# Improving an antibody against the sporulation protein YabP, one trial at a time

## The target and its site

The target was the sporulation protein YabP from Eubacteriales, a protein associated with endospore formation. The sequence may represent one domain of it.

Target sequence: MGFLEKLIRKKAPNGATAKRSRAMELHGQAIKYVTERVDENDNVVGRGGSISVRNGELLLFSSDKILLRADIASLDASYLLSGDGVVLTAPNLEEEGKERRYVAYFVYYRK

The binder was an antibody Fv, made of one heavy-chain and one light-chain variable domain, numbered sequentially along each chain.

Starting antibody: VH: EVQLVESGGGLVKPGGSLRLSCAASGFTISNQEFSWVRQTPEKRLEWVATIGEDDETKYFPDSVQGRFTISRDNAKNSLYLQMNSLRAEDTAVYYCARFGWGKTVDEFDSWGQGTTVTVSS VL: DIVMTQTPLSLSVTPGQPASISCKSSQSSLKKNFAGLTNWYLQKPGQSPQLLIYLLSKRASGVPDRFSGSGSGTDFTLKISRVEAEDVGVYYCLQDNGKLLTFGGGTKVEIK

Folding the sequences together gives this model.
Amino acid sequence: MGFLEKLIRKKAPNGATAKRSRAMELHGQAIKYVTERVDENDNVVGRGGSISVRNGELLLFSSDKILLRADIASLDASYLLSGDGVVLTAPNLEEEGKERRYVAYFVYYRK
Amino acid sequence: EVQLVESGGGLVKPGGSLRLSCAASGFTISNQEFSWVRQTPEKRLEWVATIGEDDETKYFPDSVQGRFTISRDNAKNSLYLQMNSLRAEDTAVYYCARFGWGKTVDEFDSWGQGTTVTVSS
Amino acid sequence: DIVMTQTPLSLSVTPGQPASISCKSSQSSLKKNFAGLTNWYLQKPGQSPQLLIYLLSKRASGVPDRFSGSGSGTDFTLKISRVEAEDVGVYYCLQDNGKLLTFGGGTKVEIK
């Protein structure tokens, strides 16, 4: 049981319809930065960007590159307890299915 | 072989209506996003409609909003663009296109050959 | 409200020489960053548009590696490292902001 599990407000859904619905909630979300936990440390791996959802895939774009491209059926998307981000866990299609776990922090729109 | 074929273009007077068809072959159109794009006589490309993976999600630019609608008939493997209250500026070659990325779309976009709509008196 | 401004309007290029085409988004990308959803198309004479580059920098299937795309924020570039005779036509950028699609005005490329 990892540190991030204690921070998750909404556990990732299991069913295909629920997974698609969760992914669509994230579509168009602007991203402040992205972190990856290595051992006990959170490393910033991207700044800026967005989440996009199309044709059964989710794309996490940050630092002018695709950090994660994921089949939604294999995606675990769990909101942070704080509500200001999401934990994305999936095999990364950009890396031949290497498992990735990123925390994407949302840009807040002030008005 | 993946193919999109547009039809239904023609000459129509301002204020008239026209229905364009896009027949797909080599794949099924269900659960995929499709768009209509037009090319004006000045060779500008203008997006005019999108239908999402389901029949509920539809987007239009302000220039055609309320005048155009898009639909899908899975049984005929076809898309339609209903154009009402046509104006001279709607004169264009109309393409049916599949944009995007993801597992339900080929690695590259598909465009049809186009069908010509002329709106004039 | 997004306008994609594409420059130059035309290029006349000696075969074997490089070419560069620029596309600039007017503004709304500051509220949502969709830089990764920029595509490039080529319309050869008498043909429908064909995809060259999608998701900013990925080459479509069958597109030679002399074509490359790049950019960030509001500025996007298509480069052709060595122009060949079959590269003639009109090039268009497209920005997809998740709901709306906006094309650039086009760049005509000719061989001199």
């Amino acid at each position: 049981m990892g540190f991030l599990e204690k921070l998750i407000r909404k556990k990732a859904p299991n069913g295909a319809t629920a997974k698609r619905s969760r992914a669509m909630e994230l579509h168009g979300q602007a991203i402040k930065y992205v972190t990856e936990r290595v051992d006990e440390n959170d490393n910033v791996v991207g700044r800026g960007g967005s989440i996009s959802v199309r044709n059964g895939e989710l794309l996490l774009f940050s630092s002018d590159k695709i950090l994660l491209r994921a089949d939604i059926a294999s995606l675990d998307a769990s909101y942070l307890l704080s509500g200001d981000g999401v934990v994305l866990t999936a095999p990364n299609l950009e890396e031949e299915g290497k498992e990735r776990r990123y925390v994407a922090y949302f840009v807040y729109y002030r008005k | 072989e993946v193919q999109l074929v547009e039809s239904g273009g023609g000459l129509v007077k301002p204020g008239g209506s026209l229905r364009l068809s896009c027949a797909a072959s080599g794949f099924t159109i269900s659960n995929q996003e499709f768009s209509w794009v037009r090319q004006t006589p000045e060779k500008r490309l203008e997006w005019v409609a999108t239908i999402g993976e389901d029949d509920e999600t539809k987007y239009f630019p302000d220039s055609v909003q309320g005048r155009f609608t898009i639909s899908r008939d899975n049984a005929k493997n076809s898309l339609y663009l209903q154009m009402n209250s046509l104006r001279a500026e709607d004169t264009a070659v109309y393409y049916c296109a599949r944009f995007g990325w993801g597992k339900t779309v080929d690695e590259f976009d598909s465009w049809g050959q186009g069908t010509t709509v002329t709106v004039s008196s | 409200d997004i306008v994609m401004t594409q420059t130059p309007l035309s290029l006349s290029v000696t075969p074997g020489q490089p070419a560069s085409i620029s596309c600039k988004s007017s503004q709304s990308s500051l509220k949502k960053n969709f830089a990764g959803l920029t595509n490039w198309y080529l319309q050869k004479p008498g043909q429908s548009p064909q995809l060259l580059i999608y998701l900013l920098s990925k080459r479509a299937s069958g597109v030679p590696d002399r074509f490359s795309g790049s950019g960030s924020g509001t500025d996007f570039t298509l480069k052709i490292s060595r122009v060949e005779a079959e590269d003639v036509g009109v090039y268009y950028c497209l920005q997809d902001n998740g709901k709306l699609l906006t094309f650039g005005g086009g760049t005509k490329v000719e061989i001199k």

Every structure and every verdict on binding below was computed, not measured.

The modelled site mixed several kinds of surface. Target Arg20, on a helix, and Arg54, on a strand, offered positive charge, with the acidic Glu57 close by. Target Gly28, in a loop, and Ser50, on a strand, lay under the first light-chain loop. Target Leu59 and Ile66 added greasy surface. In the starting model, heavy-chain Glu53 paired with target Arg20, heavy-chain Trp101 covered target Ser52, Arg54, Glu57 and Leu59, and light-chain Leu55 rested on target Ile66.

Each trial altered the best design so far, called the reference. Replacements were carried forward only when the prediction improved.

## Trial 1: heavy-chain G102S, light-chain G36H and G98E

Three glycines were replaced. Heavy-chain Gly102, in the third loop, grazed target Asn55 and Glu57. Light-chain Gly36, in the first loop, lightly met target Phe61, and light-chain Gly98, in the third loop, just reached target His27.

Following G102S, G36H and G98E, this binder was predicted to bind the target far more tightly, and all three became part of the reference. His36 now lay against target Phe61, whereas Ser102 held no steady contact and Glu98 still only brushed His27. Nearby, light-chain Lys99 settled against target Met24 and His27, while light-chain Lys58 lost its salt bridge with target Glu94. The aromatic contact between His36 and Phe61 probably helped, but the three replacements were not separated.

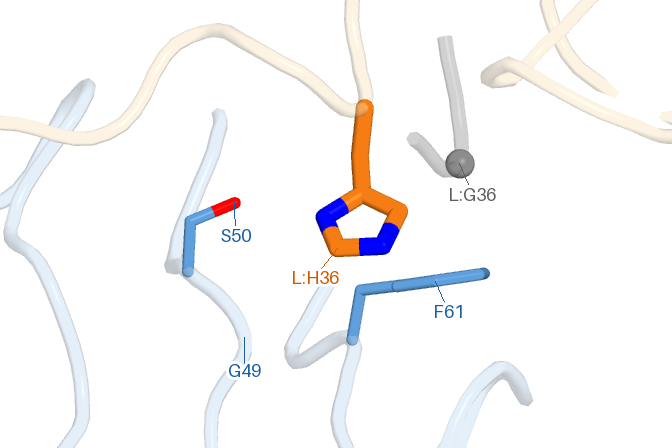
Close-up of light-chain G36H with target Gly49, Ser50 and Phe61; the old side chain is gray, the new one orange and the target's residues blue. In every panel, a dashed line is a polar contact in that particular model; only those that persist from model to model count as bonds in the text.

## Trial 2: light-chain K32Y, H36Y and L37V

All three positions sit in the first light-chain loop. The Lys32 side chain hydrogen-bonded to the backbone of target His27 and lay over Gly28. His36 covered target Phe61, and Leu37 rested on target Ser52.

The binding call for K32Y, H36Y and L37V was a predicted large weakening relative to the reference, which stayed as it was. The variant could not be placed reliably on the target, so there were no new contacts to interpret. Tyrosine lacks lysine's positive charge, which may have mattered at position 32, but the trial cannot say which replacement did the harm.

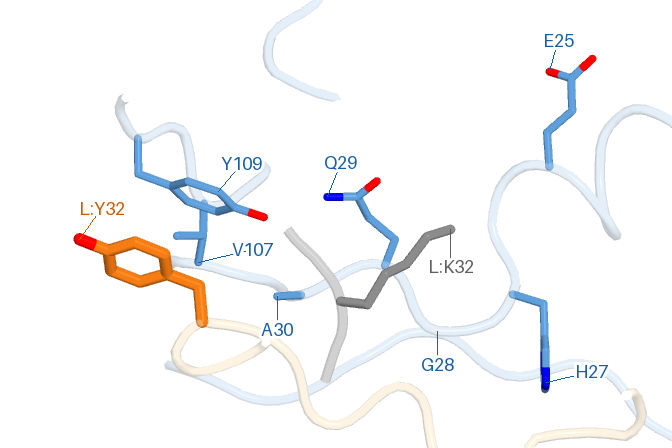
Close-up of light-chain K32Y, with the variant laid onto the earlier design's pose, near target Glu25, His27, Gly28, Gln29, Ala30, Val107 and Tyr109.

## Trial 3: light-chain K31Q

Light-chain Lys31, in the same loop, shared a backbone-to-backbone hydrogen bond with target Ala30, and its side chain lay along target Tyr109.

The K31Q variant was scored as strongly detrimental to predicted binding, and Lys31 was kept. Gln31 made a side-chain hydrogen bond to Tyr109, but the modelled pose shifted. The neighboring Lys32 lost its bond to the His27 backbone, and Asn33 lost its backbone pairing with target Gly28. The likely reason is that one new polar contact did not repay the loss of several along the loop.

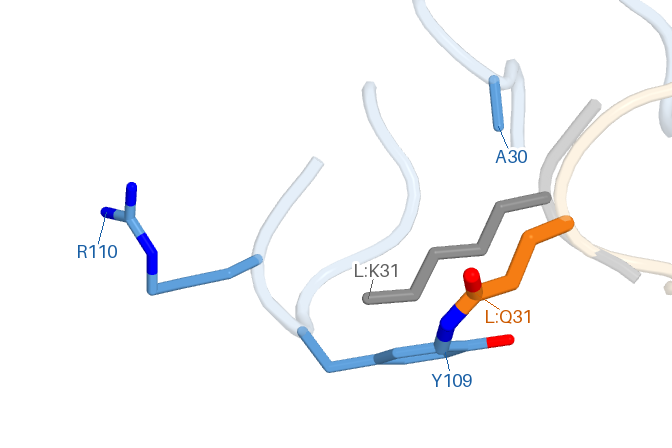
Close-up of light-chain K31Q, with the old binder laid onto the new pose, near target Ala30, Tyr109 and Arg110.

## Trial 4: heavy-chain W101S

Heavy-chain Trp101, in the third loop, spread over target Ser52, Val53, Arg54, Glu57 and Leu59.

Predicted affinity for the target after W101S was reduced, so the tryptophan stayed in the reference. Ser101 made only slight contact with target Arg54 and Asn55. Serine is probably too small to cover the surface that the broad aromatic ring had occupied.

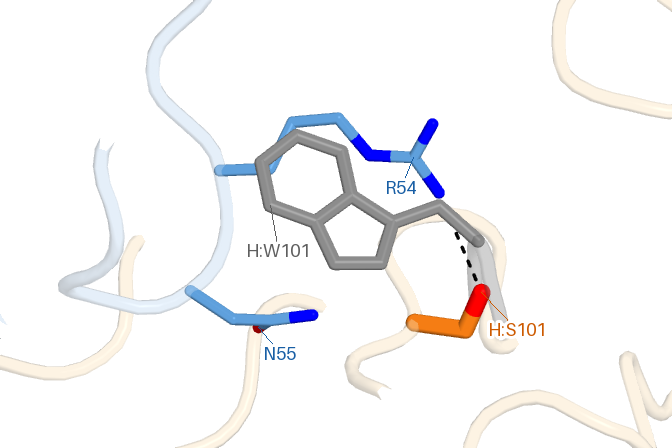
Close-up of heavy-chain W101S, with the old binder laid onto the new pose, near target Arg54 and Asn55.

## Trial 5: light-chain N33Y

Light-chain Asn33 was closely engaged. Its backbone paired with that of target Gly28, its side chain hydrogen-bonded to the backbone of target Gly49, and it nestled against target Ala30 and Ser50.

Scoring N33Y suggested poorer binding to the target, and Asn33 was retained. Tyr33 kept the pairing with Gly28 and the contact with Ala30, but lost the bond to Gly49 and the contact with Ser50. Lys31 also gave up its backbone bond to Ala30. The bulkier ring was probably a poor substitute for a small amide in this close-fitting spot.

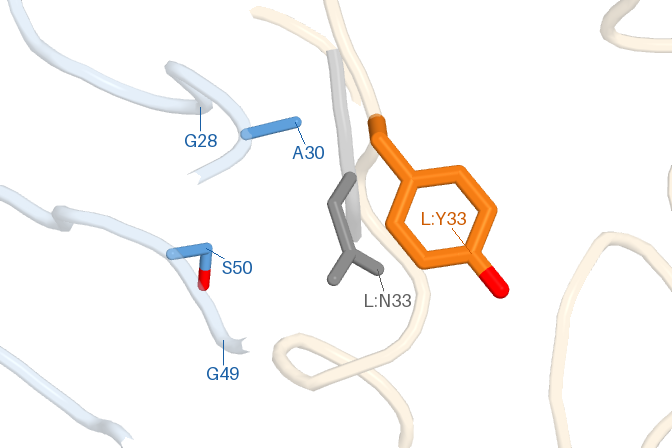
Close-up of light-chain N33Y with target Gly28, Ala30, Gly49 and Ser50.

## Trial 6: heavy-chain G100Y and W101Y, light-chain L30M

Heavy-chain Gly100 lightly touched target Arg54, next to the broad footprint of Trp101. Light-chain Leu30, in the first loop, rested on target Tyr109.

Binding-wise, the variant with G100Y, W101Y and L30M was predicted to be impaired, and none of the three was kept. Tyr100 lay against Arg54 and Met30 still met Tyr109, but Tyr101 only skimmed target Arg54, Asn55 and Glu57. The smaller ring at position 101 may have left too much uncovered, although the combination does not isolate it.

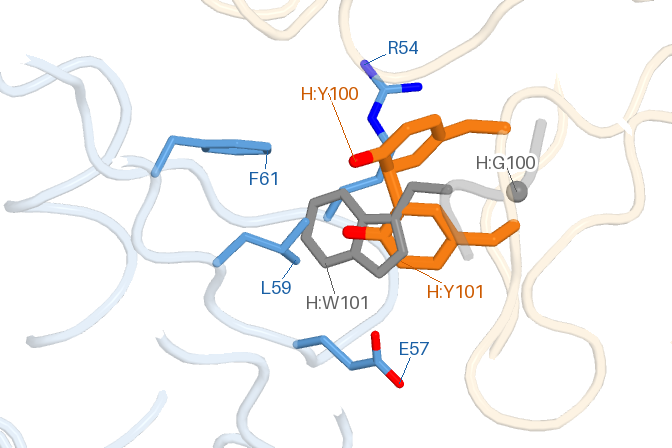
Close-up of heavy-chain W101Y and G100Y, with the old binder laid onto the new pose, near target Arg54, Glu57, Leu59 and Phe61.

## Trial 7: heavy-chain D54Y and F99L, light-chain K32R

Heavy-chain Asp54, in the second loop, came near target Arg20. Heavy-chain Phe99 lightly met target Arg54 and Asn55. Light-chain Lys32 held the His27 backbone and covered Gly28.

Following D54Y, F99L and K32R, this binder was predicted to bind the target less tightly, and the reference was unchanged. Arg32 reproduced the contacts of Lys32, and Leu99 gained a backbone hydrogen bond to Arg54. Tyr54 merely brushed target Ala16, and Trp101 lost its contact with Glu57. Removing a negative charge near Arg20 is a plausible cause, but an unproven one, since three changes came together.

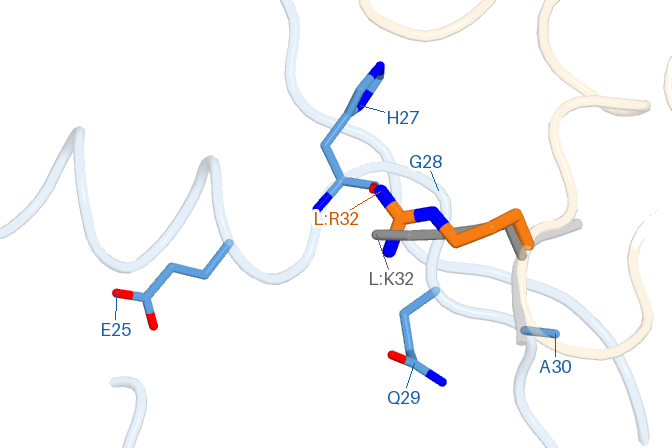
Close-up of light-chain K32R with target Glu25, His27, Gly28, Gln29 and Ala30.

## Trial 8: heavy-chain E53D

In the reference, the side chain of heavy-chain Glu53, in the second loop, hydrogen-bonded to the backbone of target Gly56. Its starting salt bridge with target Arg20 was no longer seen.

The binding call for E53D was a predicted improvement relative to the reference, and Asp53 was carried forward. It kept the bond to Gly56, formed a salt bridge with Arg20 and lay against target Asn55. The shorter acid probably suited this spot better while preserving the negative charge.

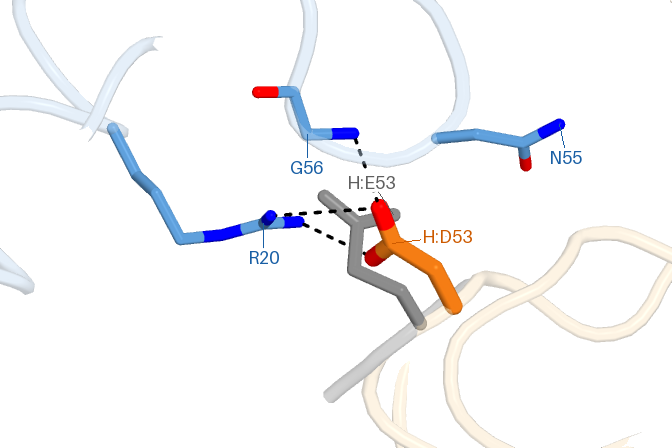
Close-up of heavy-chain E53D with target Arg20, Asn55 and Gly56.

## Trial 9: light-chain N33P

Light-chain Asn33 still paired with the Gly28 backbone and bonded to that of Gly49. Its own backbone also hydrogen-bonded to target Ser50.

The N33P variant was scored as strongly detrimental to predicted binding, and Asn33 stayed. No dependable placement emerged for it. Proline has neither a side-chain amide nor a backbone N–H, so it probably could not sustain this network of hydrogen bonds.

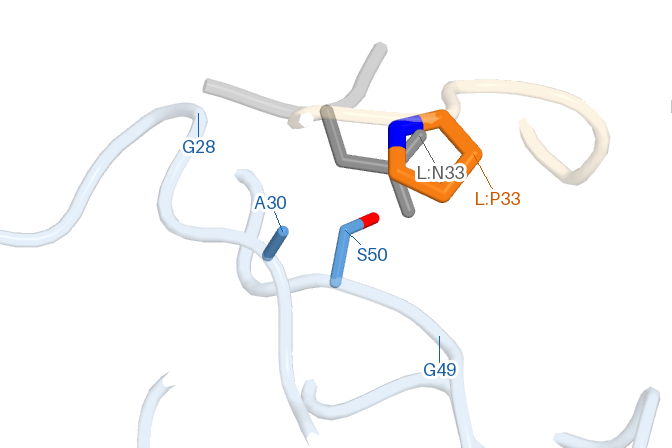
Close-up of light-chain N33P with target Gly28, Ala30, Gly49 and Ser50.

## Trial 10: light-chain L55E

Light-chain Leu55, in the second loop, sat on target Leu59 and Ile66, a greasy contact.

Predicted affinity for the target after L55E was greatly reduced, and Leu55 was kept. The model adopted a different pose, with Glu55 only grazing target Asn55. A charged side chain is a poor match for a greasy patch, which probably explains the loss.

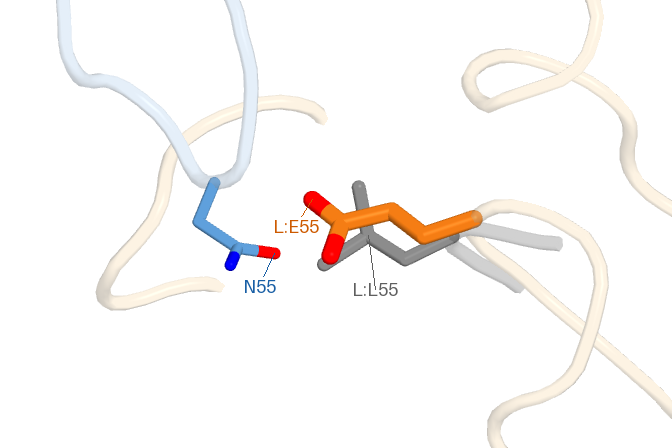
Close-up of light-chain L55E, with the old binder laid onto the new pose, near target Asn55.

## Trial 11: light-chain L30W, N33H and L56K

Leu30 had earlier rested on target Tyr109, and Asn33 held its network around target Gly28, Gly49 and Ser50. Light-chain Leu56, in the second loop, had no steady contact.

Scoring L30W, N33H and L56K together suggested much poorer binding to the target, and none was adopted. Lys56 formed a salt bridge with target Asp64, and Trp30 grazed target Tyr108. His33 kept Ala30 and the backbone bond to Ser50, but lost its bonds to Gly28 and Gly49. Those losses may have outweighed the new salt bridge, though the replacements were not tested apart.

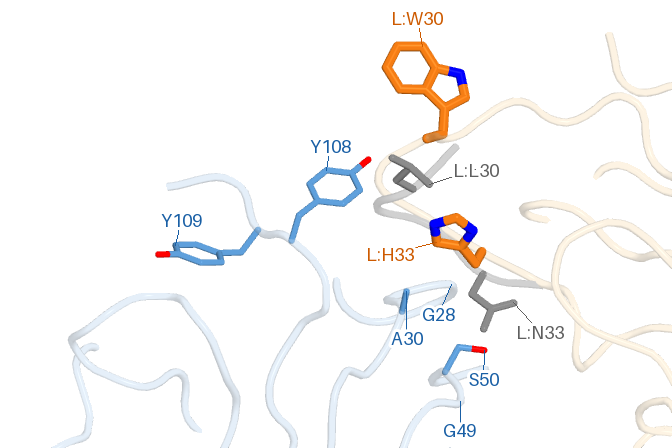
Close-up of light-chain N33H and L30W with target Gly28, Ala30, Gly49, Ser50, Tyr108 and Tyr109.

## Trial 12: heavy-chain D53G, light-chain K31Q and F34V

Heavy-chain Asp53 held target Arg20, Asn55 and Gly56. Light-chain Lys31 paired with the Ala30 backbone, and light-chain Phe34, in the first loop, covered target His27 and Gly28.

Binding-wise, the variant with D53G, K31Q and F34V was predicted to be severely impaired, and the reference stood. It had no trustworthy placement. Glycine cannot supply the charge that Asp53 offered to Arg20, a likely contributor, but the blame cannot be divided among the three.

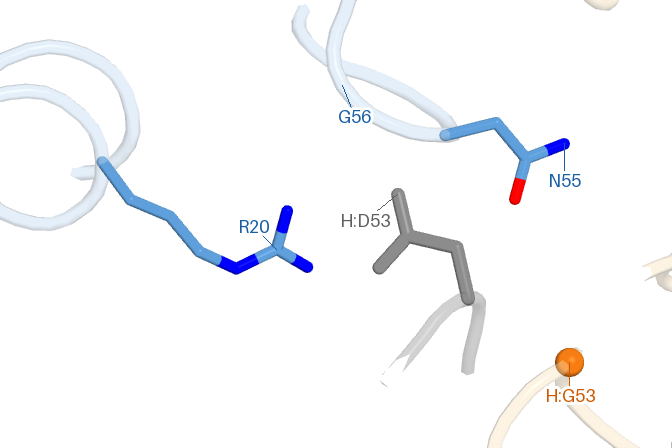
Close-up of heavy-chain D53G with target Arg20, Asn55 and Gly56.

## Trial 13: light-chain E98G

This replacement restored the original glycine at a position changed in Trial 1. Light-chain Glu98 made only slight contact with target His27.

Following E98G, this binder was predicted to bind the target less tightly, so Glu98 remained. Gly98 touched His27 just as slightly. Elsewhere, Lys99 lost its contact with His27, and Asp53 lost its contact with Asn55. The direct contacts at position 98 do not explain the result; an indirect effect on the neighboring residues is possible.

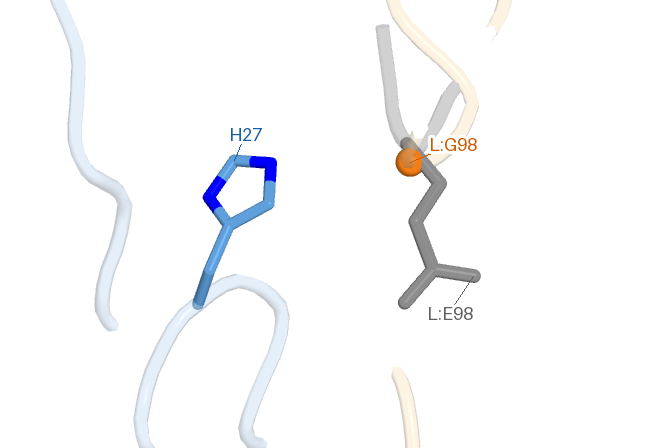
Close-up of light-chain E98G with target His27.

## Trial 14: light-chain K58R

Light-chain Lys58, in the second loop, lay against target Ile66.

The binding call for K58R was a predicted improvement relative to the reference, and Arg58 was carried forward. It made the same listed contact with Ile66, so the contacts do not account for the gain. Arginine's larger side chain, with the positive charge retained, may have suited the spot.

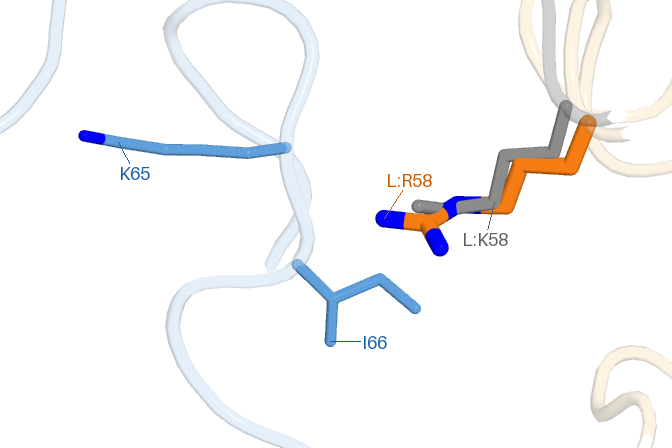
Close-up of light-chain K58R with target Lys65 and Ile66.

## Trial 15: light-chain E98G

The same glycine was tested again, now alongside Arg58. Glu98 still only brushed target His27.

The E98G variant was scored as strongly detrimental to predicted binding, and Glu98 was kept. Gly98 again touched His27 slightly. Lys99 lost both its contact with His27 and its side-chain bond to the backbone of target Val53, while heavy-chain Glu33 gained a salt bridge with Arg54. As before, the cause appears indirect and remains uncertain.

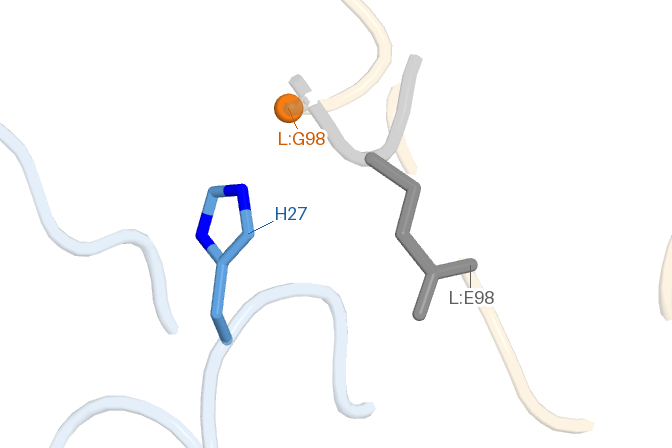
Close-up of light-chain E98G with target His27.

## The resulting design

The best design was the reference from Trial 14. It carried heavy-chain G102S and E53D with light-chain G36H, G98E and K58R, and was predicted to bind far more tightly than the starting antibody.

Final antibody: VH: EVQLVESGGGLVKPGGSLRLSCAASGFTISNQEFSWVRQTPEKRLEWVATIGDDDETKYFPDSVQGRFTISRDNAKNSLYLQMNSLRAEDTAVYYCARFGWSKTVDEFDSWGQGTTVTVSS VL: DIVMTQTPLSLSVTPGQPASISCKSSQSSLKKNFAHLTNWYLQKPGQSPQLLIYLLSRRASGVPDRFSGSGSGTDFTLKISRVEAEDVGVYYCLQDNEKLLTFGGGTKVEIK

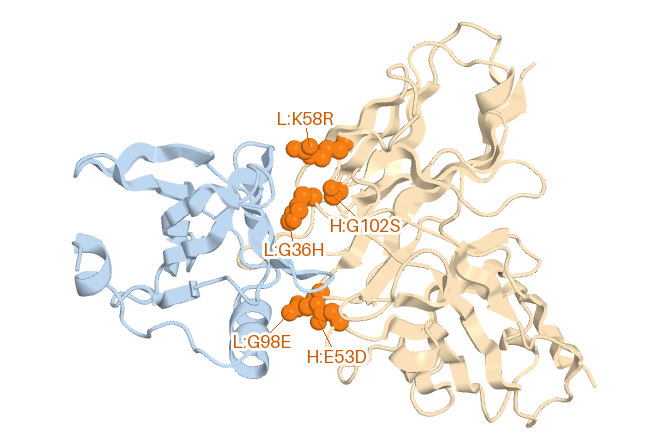
The whole final complex, with the target pale blue, the binder pale orange and the side chains that differ from the start shown as orange spheres.

## What this target wants from a binder

The predictions favored a short acid at heavy-chain position 53, where aspartate met target Arg20 and outscored glutamate. They also favored a broad aromatic at heavy-chain position 101: serine alone was worse, and tyrosine lost ground in a combination.

In the first light-chain loop, they favored Lys31 and Asn33, which bonded along the target's backbone. Glutamine at 31, and tyrosine or proline at 33, were each worse on their own. Lys32 and Phe34 also appeared useful, but their replacements were tested only in company. Histidine at 36 suited target Phe61 in the model, though its separate contribution was never isolated.

In the second light-chain loop, a greasy Leu55 matched target Leu59 and Ile66, and arginine was favored over lysine at 58. In the third, glutamate at 98 was favored over glycine twice, for reasons the contacts leave open.

The predictions therefore advise against placing charge on the greasy patch, shrinking Trp101, or disturbing the hydrogen-bonded first light-chain loop.